Biochemist: Which surface of the target does this minibinder cover? The target is a UTRA domain-containing protein from an unclassified Vibrio.

Its sequence is: DLVNEGRLQRRPRLGTFVCEPTEKAESPLLDIRNIAEEVSNRGKAYRSKVLRQQALKADDTIAIKLGVMLGTQVFYSEIIHYEDSTPIQLELRWVNSQYAPSYLNQDFTQITPNQYLSNNCPLSAIEHTVEAIVPDSRIKLDLKMQANEPCLLLNRRTWSQDKLVSTALLYHPGNKYKLSS

The 92-residue starting binder is: SRLEVLVLDLDSDTDRASATVRDGLRVELIKDRGNLFARIDAENLDFELPILPADRVEPNFTEIIRFRVGGRRFTLVIRRRGNRVIATLYED

A model of the two together, with the target as the first chain:
């Protein structure tokens, strides 16, 4: 229904908007797949903080999500992505080491995990489960979130050539995404 | 059950396909400067996800987006068929 599109607010990624400056700054939808490129396209400085990057053994939850046996070695990274000084995404990612054997050798301050995986594992399918959640204290701290700010959680699974390559939890401050309650 | 089917022709000048499924839920496919996006717009959930970057996906790429509105669960399945992108919305 085209009539309702005018009520959705004009988004920066769809062109120039005639909006309050505060609404434009608070309303932009992020291209979560290409987060570094999106930040740069807005004329802002992208950077990342790598909290963890290591091999670990898949527990029950990760084994199911990634389609591997319990105890299988997987690669894990934990990264905060920034637009200038503002954190815009906390990324927890588990990767099947068989399909991305050089994952731990990458400098994720120079390339994002998504960029690396996309360049080395041609995408065949993506599954997102999208939830609005109440973030815990760790997530609020890492993302500098306000006390009552909701969080957008994307649970992403990624396949390459019919092989399940990664599963990720992607946390976003609700003030950066438009979430209505 | 299948609620809506959206079709966007990559070769046409049309840059958006939209459907309002019920009061408060709208689903869109958006073409913007060579990139494709899916938008879910509902009372308490409004987000836009990139889909099917044409230069980085296999020809039979599938994207599945699962979300909840008002306690009800929905699945949007997005596939490329030739020069058309087809999104099918289901209520689970």
């Amino acid at each position: 229904d085209l009539v309702n599109e005018g009520r959705l607010q004009r988004r920066p990624r769809l062109g120039t908007f005639v909006c309050e400056p505060t609404e434009k700054a608070e309303s932009p939808l992020l291209d979560i797949r290409n987060i570094a490129e999106e930040v740069s396209n807005r004329g802002k400085a992208y950077r990342s903080k790598v909290l963890r990057q290591q091999a670990l053994k898949a527990d029950d939850t990760i084994a199911i999500k990634l389609g591997v046996m319990l105890g299988t070695q997987v690669f894990y990274s934990e990264i905060i992505h920034y637009e200038d000084s503002t954190p815009i995404q906390l990324e927890l990612r588990w990767v099947n080491s068989q399909y991305a054997p050089s994952y731990l050798n990458q400098d994720f301050t120079q390339i994002t995990p998504n960029q690396y995986l996309s360049n080395n594992c041609p995408l065949s399918a993506i599954e997102h489960t999208v939830e609005a959640i109440v973030p815990d204290s760790r997530i609020k701290l890492d993302l500098k979130m306000q006390a009552n700010e909701p969080c957008l959680l994307l649970n992403r699974r990624t396949w390459s050539q019919d092989k399940l390559v990664s599963t990720a939890l992607l946390y976003h401050p609700g003030n950066k995404y438009k979430l209505s309650s | 059950s299948r609620l809506e089917v959206l079709v966007l022709d990559l070769d046409s000048d049309t840059d958006r396909a939209s459907a309002t499924v019920r009061d408060g839920l709208r689903v869109e496919l958006i073409k913007d400067r060579g990139n494709l996006f899916a938008r879910i717009d509902a009372e308490n959930l409004d987000f836009e996800l990139p889909i099917l970057p044409a230069d980085r996906v296999e020809p039979n790429f599938t994207e599945i987006i699962r979300f909840r509105v008002g306690g009800r669960r929905f699945t949007l399945v997005i596939r490329r068929r030739g020069n058309r992108v087809i999104a099918t919305l289901y209520e689970d």

Structural biologist: Mainly an exposed strand edge, from the target's Leu123 to Val130, along with nearby loops bearing Arg11 and Arg33. The binder's sixth strand pairs with that edge through backbone hydrogen bonds from Thr62, Ile64 and Arg66. Its Phe47, Leu49 and Phe61 rest against the same stretch, while its Asp46, Glu63 and Arg66 form salt bridges with the target's Arg11, Arg33 and Glu127, respectively. All the structures and binding outcomes here are computer predictions, with no assay behind them.

Biochemist: What does the mutation E58Q do to the starting binder?

Structural biologist: Predicted binding is essentially unchanged. Glu58, in a binder loop, lies against the target's Ser124. Glutamine is similar in size but uncharged, and it holds no steady contact. The binder shifts, and its Leu52 comes to rest on the target's Leu123, which may offset the loss. The starting sequence remains the working design.

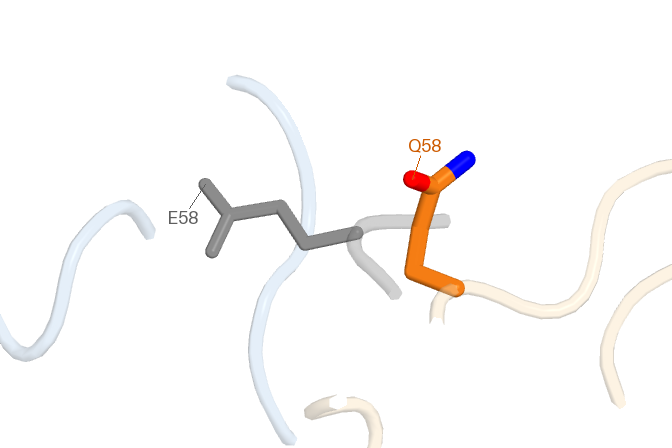
E58Q, with the old binder laid onto the new pose and no target residue near enough to draw; close-ups show the old side chain in gray, the new in orange and target residues in blue. Dashes in these pictures mark polar contacts in a single prediction; some don't hold up in repeat predictions, and the text doesn't count them.

Biochemist: And R66A, on the sixth strand?

Structural biologist: It comes out about level in the prediction and is not kept. Alanine gives up the salt bridge to the target's Glu127 but retains the backbone hydrogen bonds to His128 and Val130 and the contact with Thr129. In the shifted pose, the binder's Glu58 also reaches the target's Pro122, Leu123 and Gln161. I infer that the salt bridge is either dispensable or compensated for by those gains.

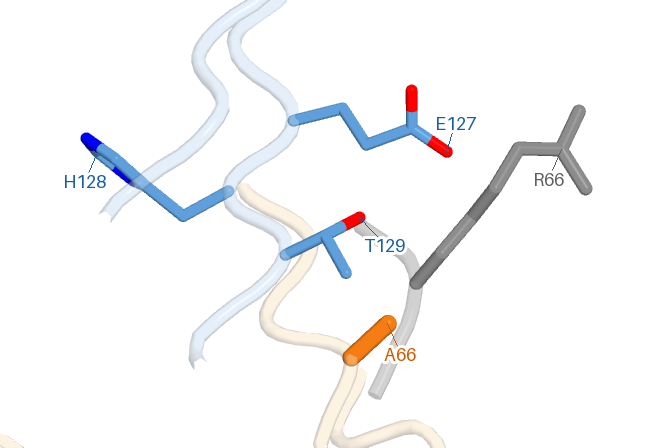
R66A beside the target's Glu127, His128 and Thr129.

Biochemist: How does I64H fare on that same strand?

Structural biologist: It is far less likely to bind, by the model. Ile64 hydrogen-bonds through its backbone to the target's Ile126 and His128 and leans on Glu127. With histidine, no reliable bound arrangement emerges. Isoleucine branches close to the backbone and favors strand geometry, so a polar ring may support the pairing less well. Ile64 stays.

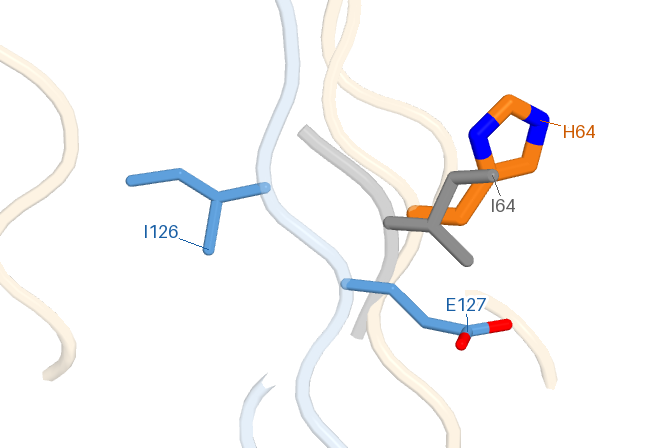
I64H laid onto the earlier design's pose, with the target's Ile126 and Glu127.

Biochemist: What about R66L?

Structural biologist: Predicted affinity is lower, so Arg66 stays. The pose moves, with the backbone bonds and the Thr129 contact preserved, but leucine now presses on the target's Glu127 where arginine forms a salt bridge. Losing that bridge is an incomplete explanation, since alanine loses it too. More plausibly, a bulky nonpolar group crowds the carboxylate without offering it a partner, whereas alanine leaves it room.

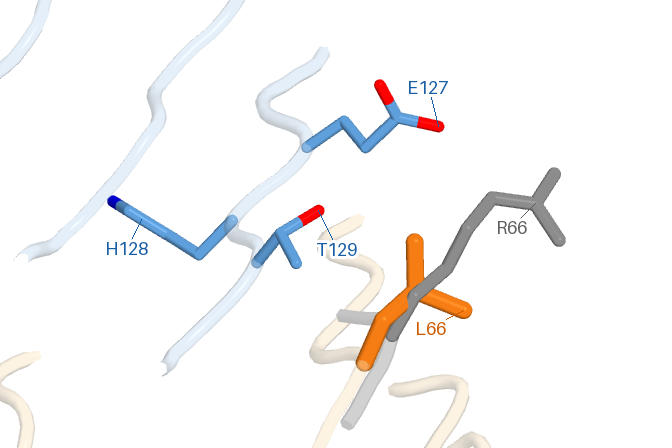
R66L with the target's Glu127, His128 and Thr129.

Biochemist: What happens between those positions, with I65A?

Structural biologist: Predicted binding is greatly reduced, and we keep isoleucine. Ile65 only grazes the target's His128 and Val130, yet the alanine variant cannot be placed on the target with confidence. Such light contacts hardly explain the drop. Side chains alternate faces along a strand, so Ile65 may pack within the binder and brace the segment that pairs with the target.

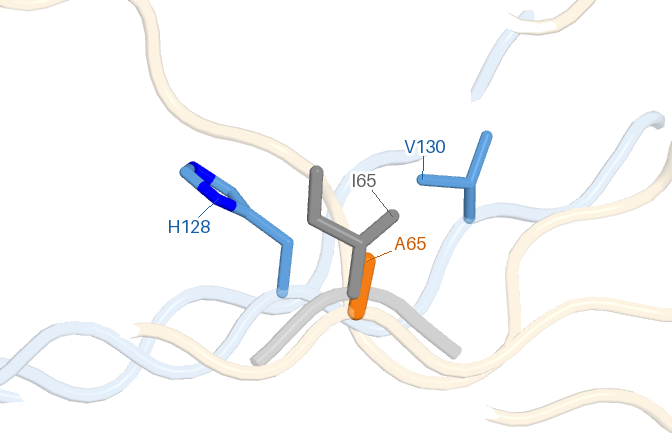
I65A laid onto the earlier design's pose, near the target's His128 and Val130.

Biochemist: On the fifth strand, what is the effect of F47Q?

Structural biologist: The variant falls far behind in the prediction. The binder's Phe47 sits against the target's Val130, a hydrophobic pairing that shields both from water. With glutamine, the model finds no convincing complex. A flexible, polar amide is probably a poor substitute for an aromatic ring on that surface, so the working design retains Phe47.

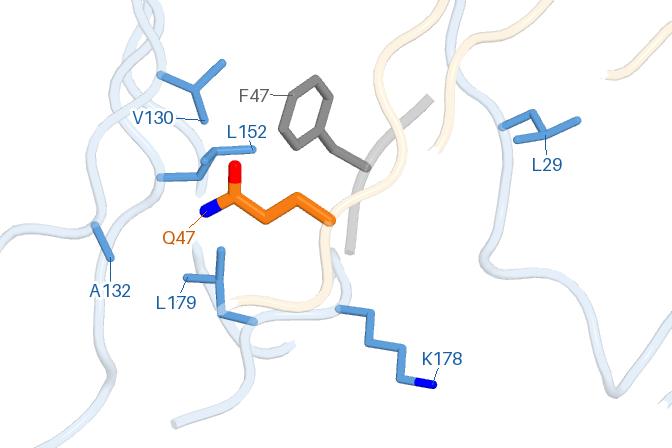
F47Q among the target's Leu29, Val130, Ala132, Leu152, Lys178 and Leu179.

Biochemist: And N44D, in the loop before that strand?

Structural biologist: Predicted affinity is higher, and this variant becomes the working design. Asn44 just brushes Ser180 and Ser181 at the target's C-terminal end, while aspartate has no lasting contact at all. The binder does settle differently, so the effect may be indirect, but the contacts at this position don't account for the gain.

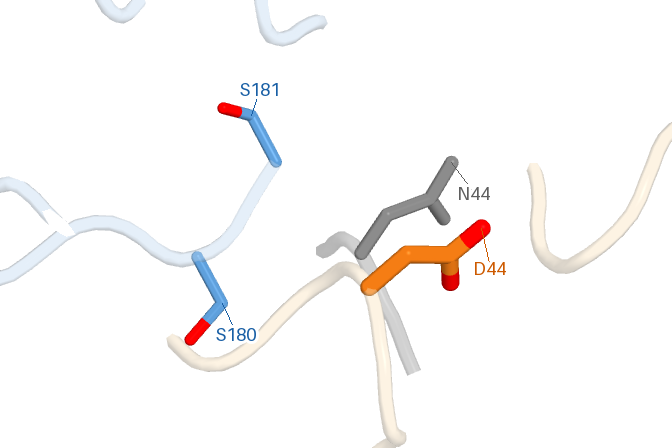
N44D near the target's Ser180 and Ser181.

Biochemist: With Asp44 in place, what does P50R do?

Structural biologist: It is less likely to bind, by the model, and is dropped. In the working design, Pro50 on the fifth strand makes only glancing contact with the target's Asp31. Arginine lies against Asp31 and forms a salt bridge with it, and in the altered pose the binder's Glu63 gains a hydrogen bond to the target's His128. Those additions don't explain a loss. Perhaps proline's rigid ring holds the backbone in a useful shape, which is worth more than a new charge pair.

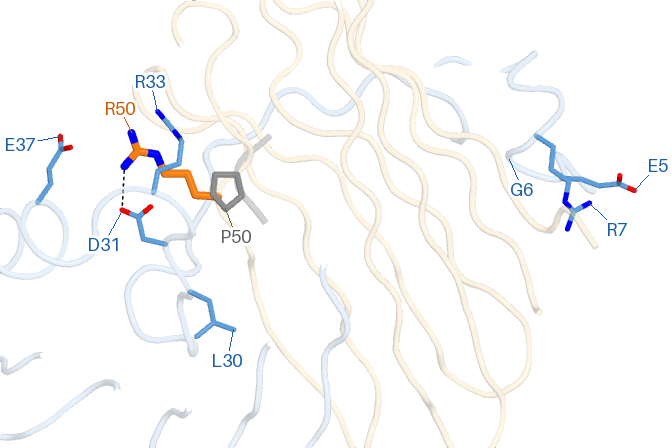
P50R with nearby target residues, including Leu30, Asp31, Arg33 and Glu37.

Biochemist: How does position 65 respond to I65F?

Structural biologist: Predicted affinity is much lower, so Ile65 remains. Phenylalanine rests more fully on the target's His128 than isoleucine does, but the pose changes and it no longer touches Val130. With both a smaller and a larger residue predicted to do badly, I infer that this position needs something close to isoleucine's size and branched shape.

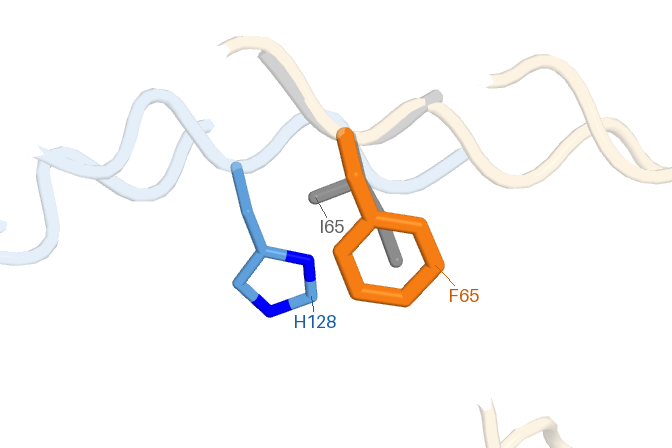
I65F and the target's His128, with the old binder laid onto the new pose.

Biochemist: What about R56N, in the loop leading to the sixth strand?

Structural biologist: Predicted binding is improved, and Asn56 joins Asp44 in the working design. There, Arg56 lies along the target's Asn119 and hydrogen-bonds to its backbone. Asparagine bonds instead to the backbone of Ser118, at the end of a target helix, and nestles against Pro122. The pose adjusts, and the backbone pairing with the target's Leu123 survives. A short amide may suit this corner because it makes a polar contact without having to immobilize a long, flexible side chain.

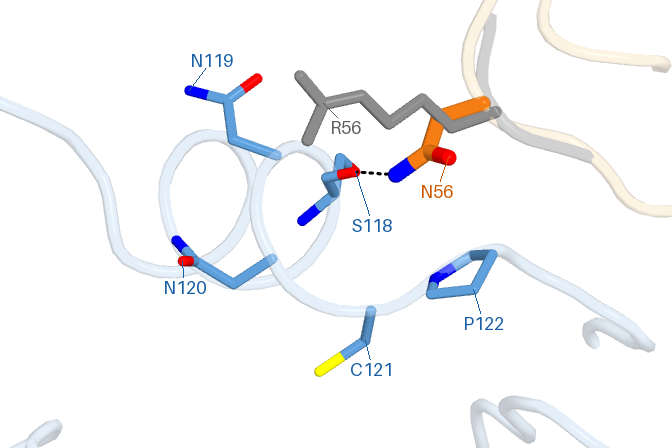
R56N beside the target's Ser118, Asn119, Asn120, Cys121 and Pro122.

Biochemist: And N56L at the same position?

Structural biologist: It comes out far behind in the prediction, so Asn56 stays. The binder moves, and the contacts this position has with the target's Ser118, Pro122 and Leu123 all disappear. Leucine is close to asparagine in size, but its side chain cannot form hydrogen bonds. Arginine and asparagine both bond to the target's backbone here, which suggests that this ability helps anchor the loop.

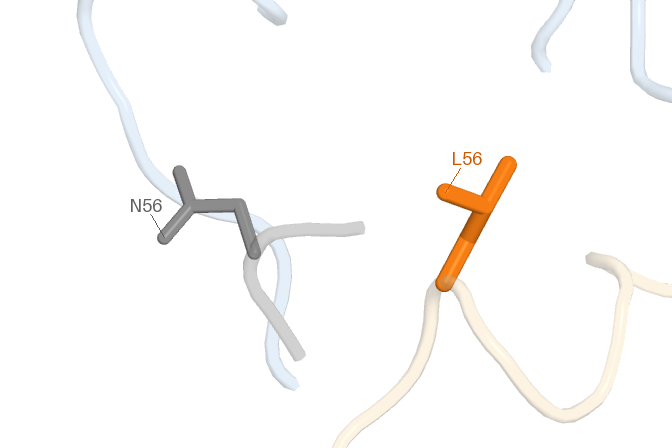
N56L, with the old binder laid onto the new pose and no target residue within drawing range.

Biochemist: What does D44S do?

Structural biologist: Predicted affinity is about the same, and Asp44 is retained. Aspartate has no stable partner on the target, while serine skims Leu179 and Ser180. As the pose shifts, the binder's Val57 loses its contact with the target's Leu123. Since a neutral residue does about as well, the negative charge at position 44 seems unnecessary, at least with Asn56 present.

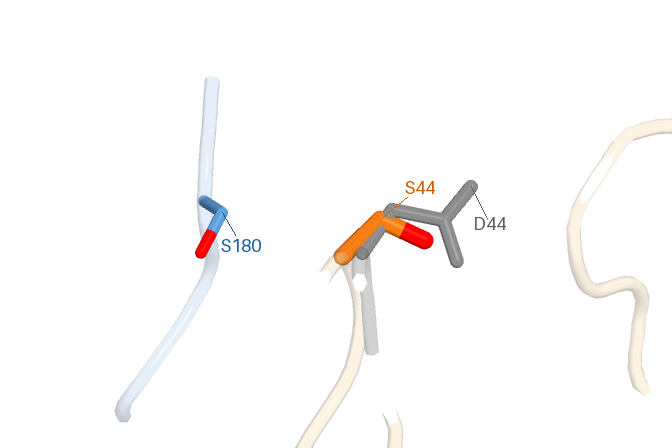
D44S near the target's Ser180, with the old binder laid onto the new pose.

Biochemist: How about D41L, on the fourth strand?

Structural biologist: The model rates it about as likely to bind, and it isn't adopted. Asp41 is only fleetingly close to the target's Arg11 and Pro12, and leucine, in a shifted pose, has no consistent contact. An aspartate near an arginine can look important, but this pair apparently contributes little.

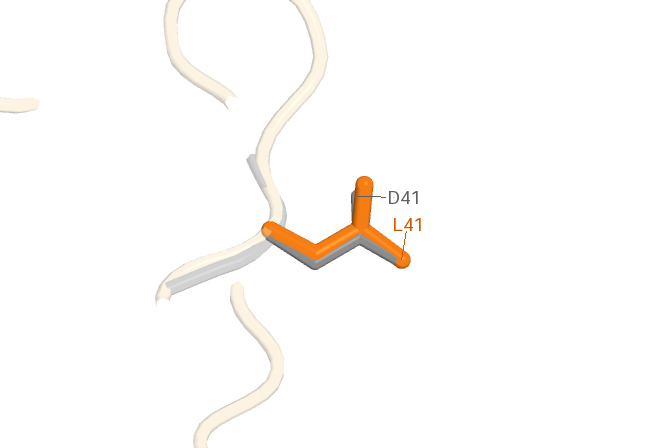
D41L, with the old binder laid onto the new pose and no target residue close enough to show.

Biochemist: And F37L, also on the fourth strand?

Structural biologist: Predicted binding holds steady, so we stay with Phe37. Neither side chain keeps in contact with the target, although the pose moves. Leucine preserves the hydrophobic character, which may be all the binder needs there.

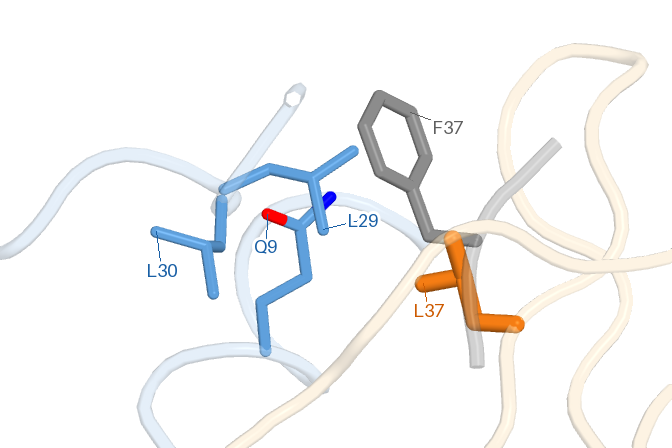
F37L with the target's Gln9, Leu29 and Leu30.

Biochemist: What comes of D32A, on the third strand?

Structural biologist: It neither gains nor loses appreciably in the prediction, and the working design stands. The binder repositions, but neither aspartate nor alanine engages the target steadily. Removing this charge probably leaves no interaction to replace.

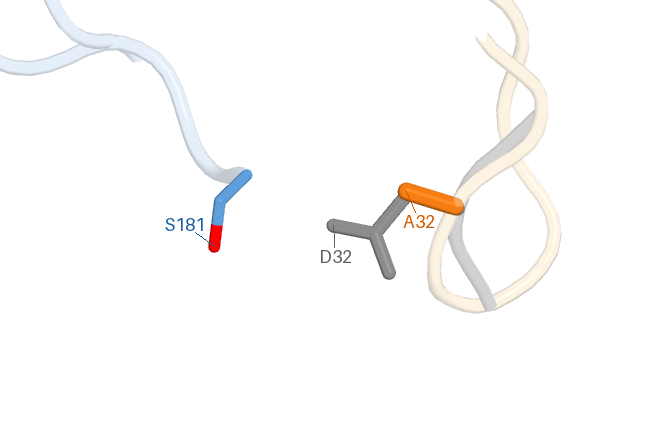
D32A and the target's Ser181, with the old binder laid onto the new pose.

Biochemist: What about F61D, just before the sixth strand?

Structural biologist: Predicted affinity drops sharply, so Phe61 stays. Its ring spreads over the target's Leu123, Ser124, Ala125 and Ile126. With aspartate, no trustworthy pose is found. The likely reason is that a small, charged group cannot cover this largely nonpolar patch and would be costly to bury against it.

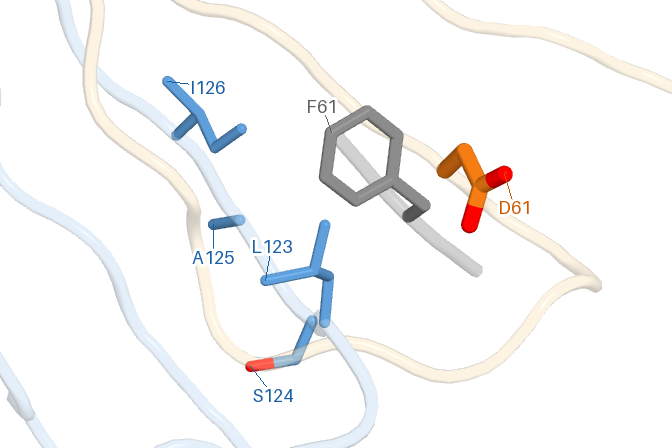
F61D laid onto the earlier design's pose, against the target's Leu123, Ser124, Ala125 and Ile126.

Biochemist: Which design is best overall?

Structural biologist: The N44D/R56N variant, which has a confidently modelled interface and comes out far ahead of the start in the prediction.

Its sequence is: SRLEVLVLDLDSDTDRASATVRDGLRVELIKDRGNLFARIDAEDLDFELPILPADNVEPNFTEIIRFRVGGRRFTLVIRRRGNRVIATLYED

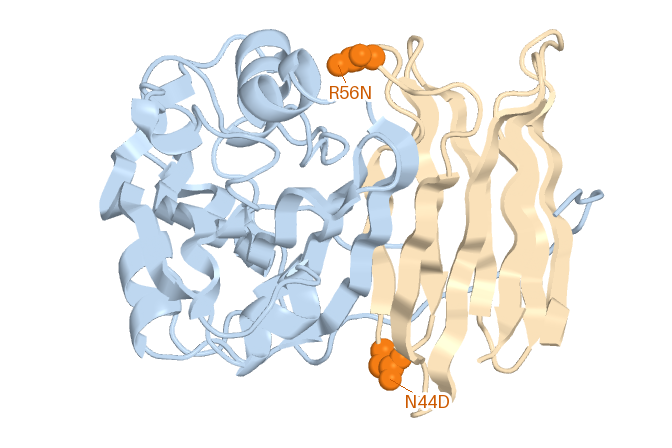
The whole final complex, with the target in pale blue, the binder in pale orange and the side chains changed by N44D/R56N as orange spheres.

Biochemist: So what does this target want from a binder?

Structural biologist: The predictions favor a well-supported strand paired with the target's Ser124 to Val130 edge through the binder's Thr62, Ile64 and Arg66. They favor branched, hydrophobic isoleucine at binder positions 64 and 65, with Phe61 covering the target's Leu123 to Ile126 and Phe47 on its Val130. Binder position 56 does best with a short hydrogen-bonding side chain, asparagine, reaching the target's Ser118 backbone. Beside it, the binder's Val57 and Glu58 lie on the target's Leu123 in the final model, and its Glu63 pairs with the target's Arg33.

On the binder, the predictions argue against polar replacements at 47, 61 and 64, shrinking or enlarging Ile65, and leucine at 56 or 66. Positions 32, 37 and 41 tolerate the substitutions tried, and 44 accepts aspartate or serine. Salt bridges are a poor guide on their own: Arg66 can give way to alanine with little predicted change, while trading Pro50 for a new bridge lowers predicted affinity.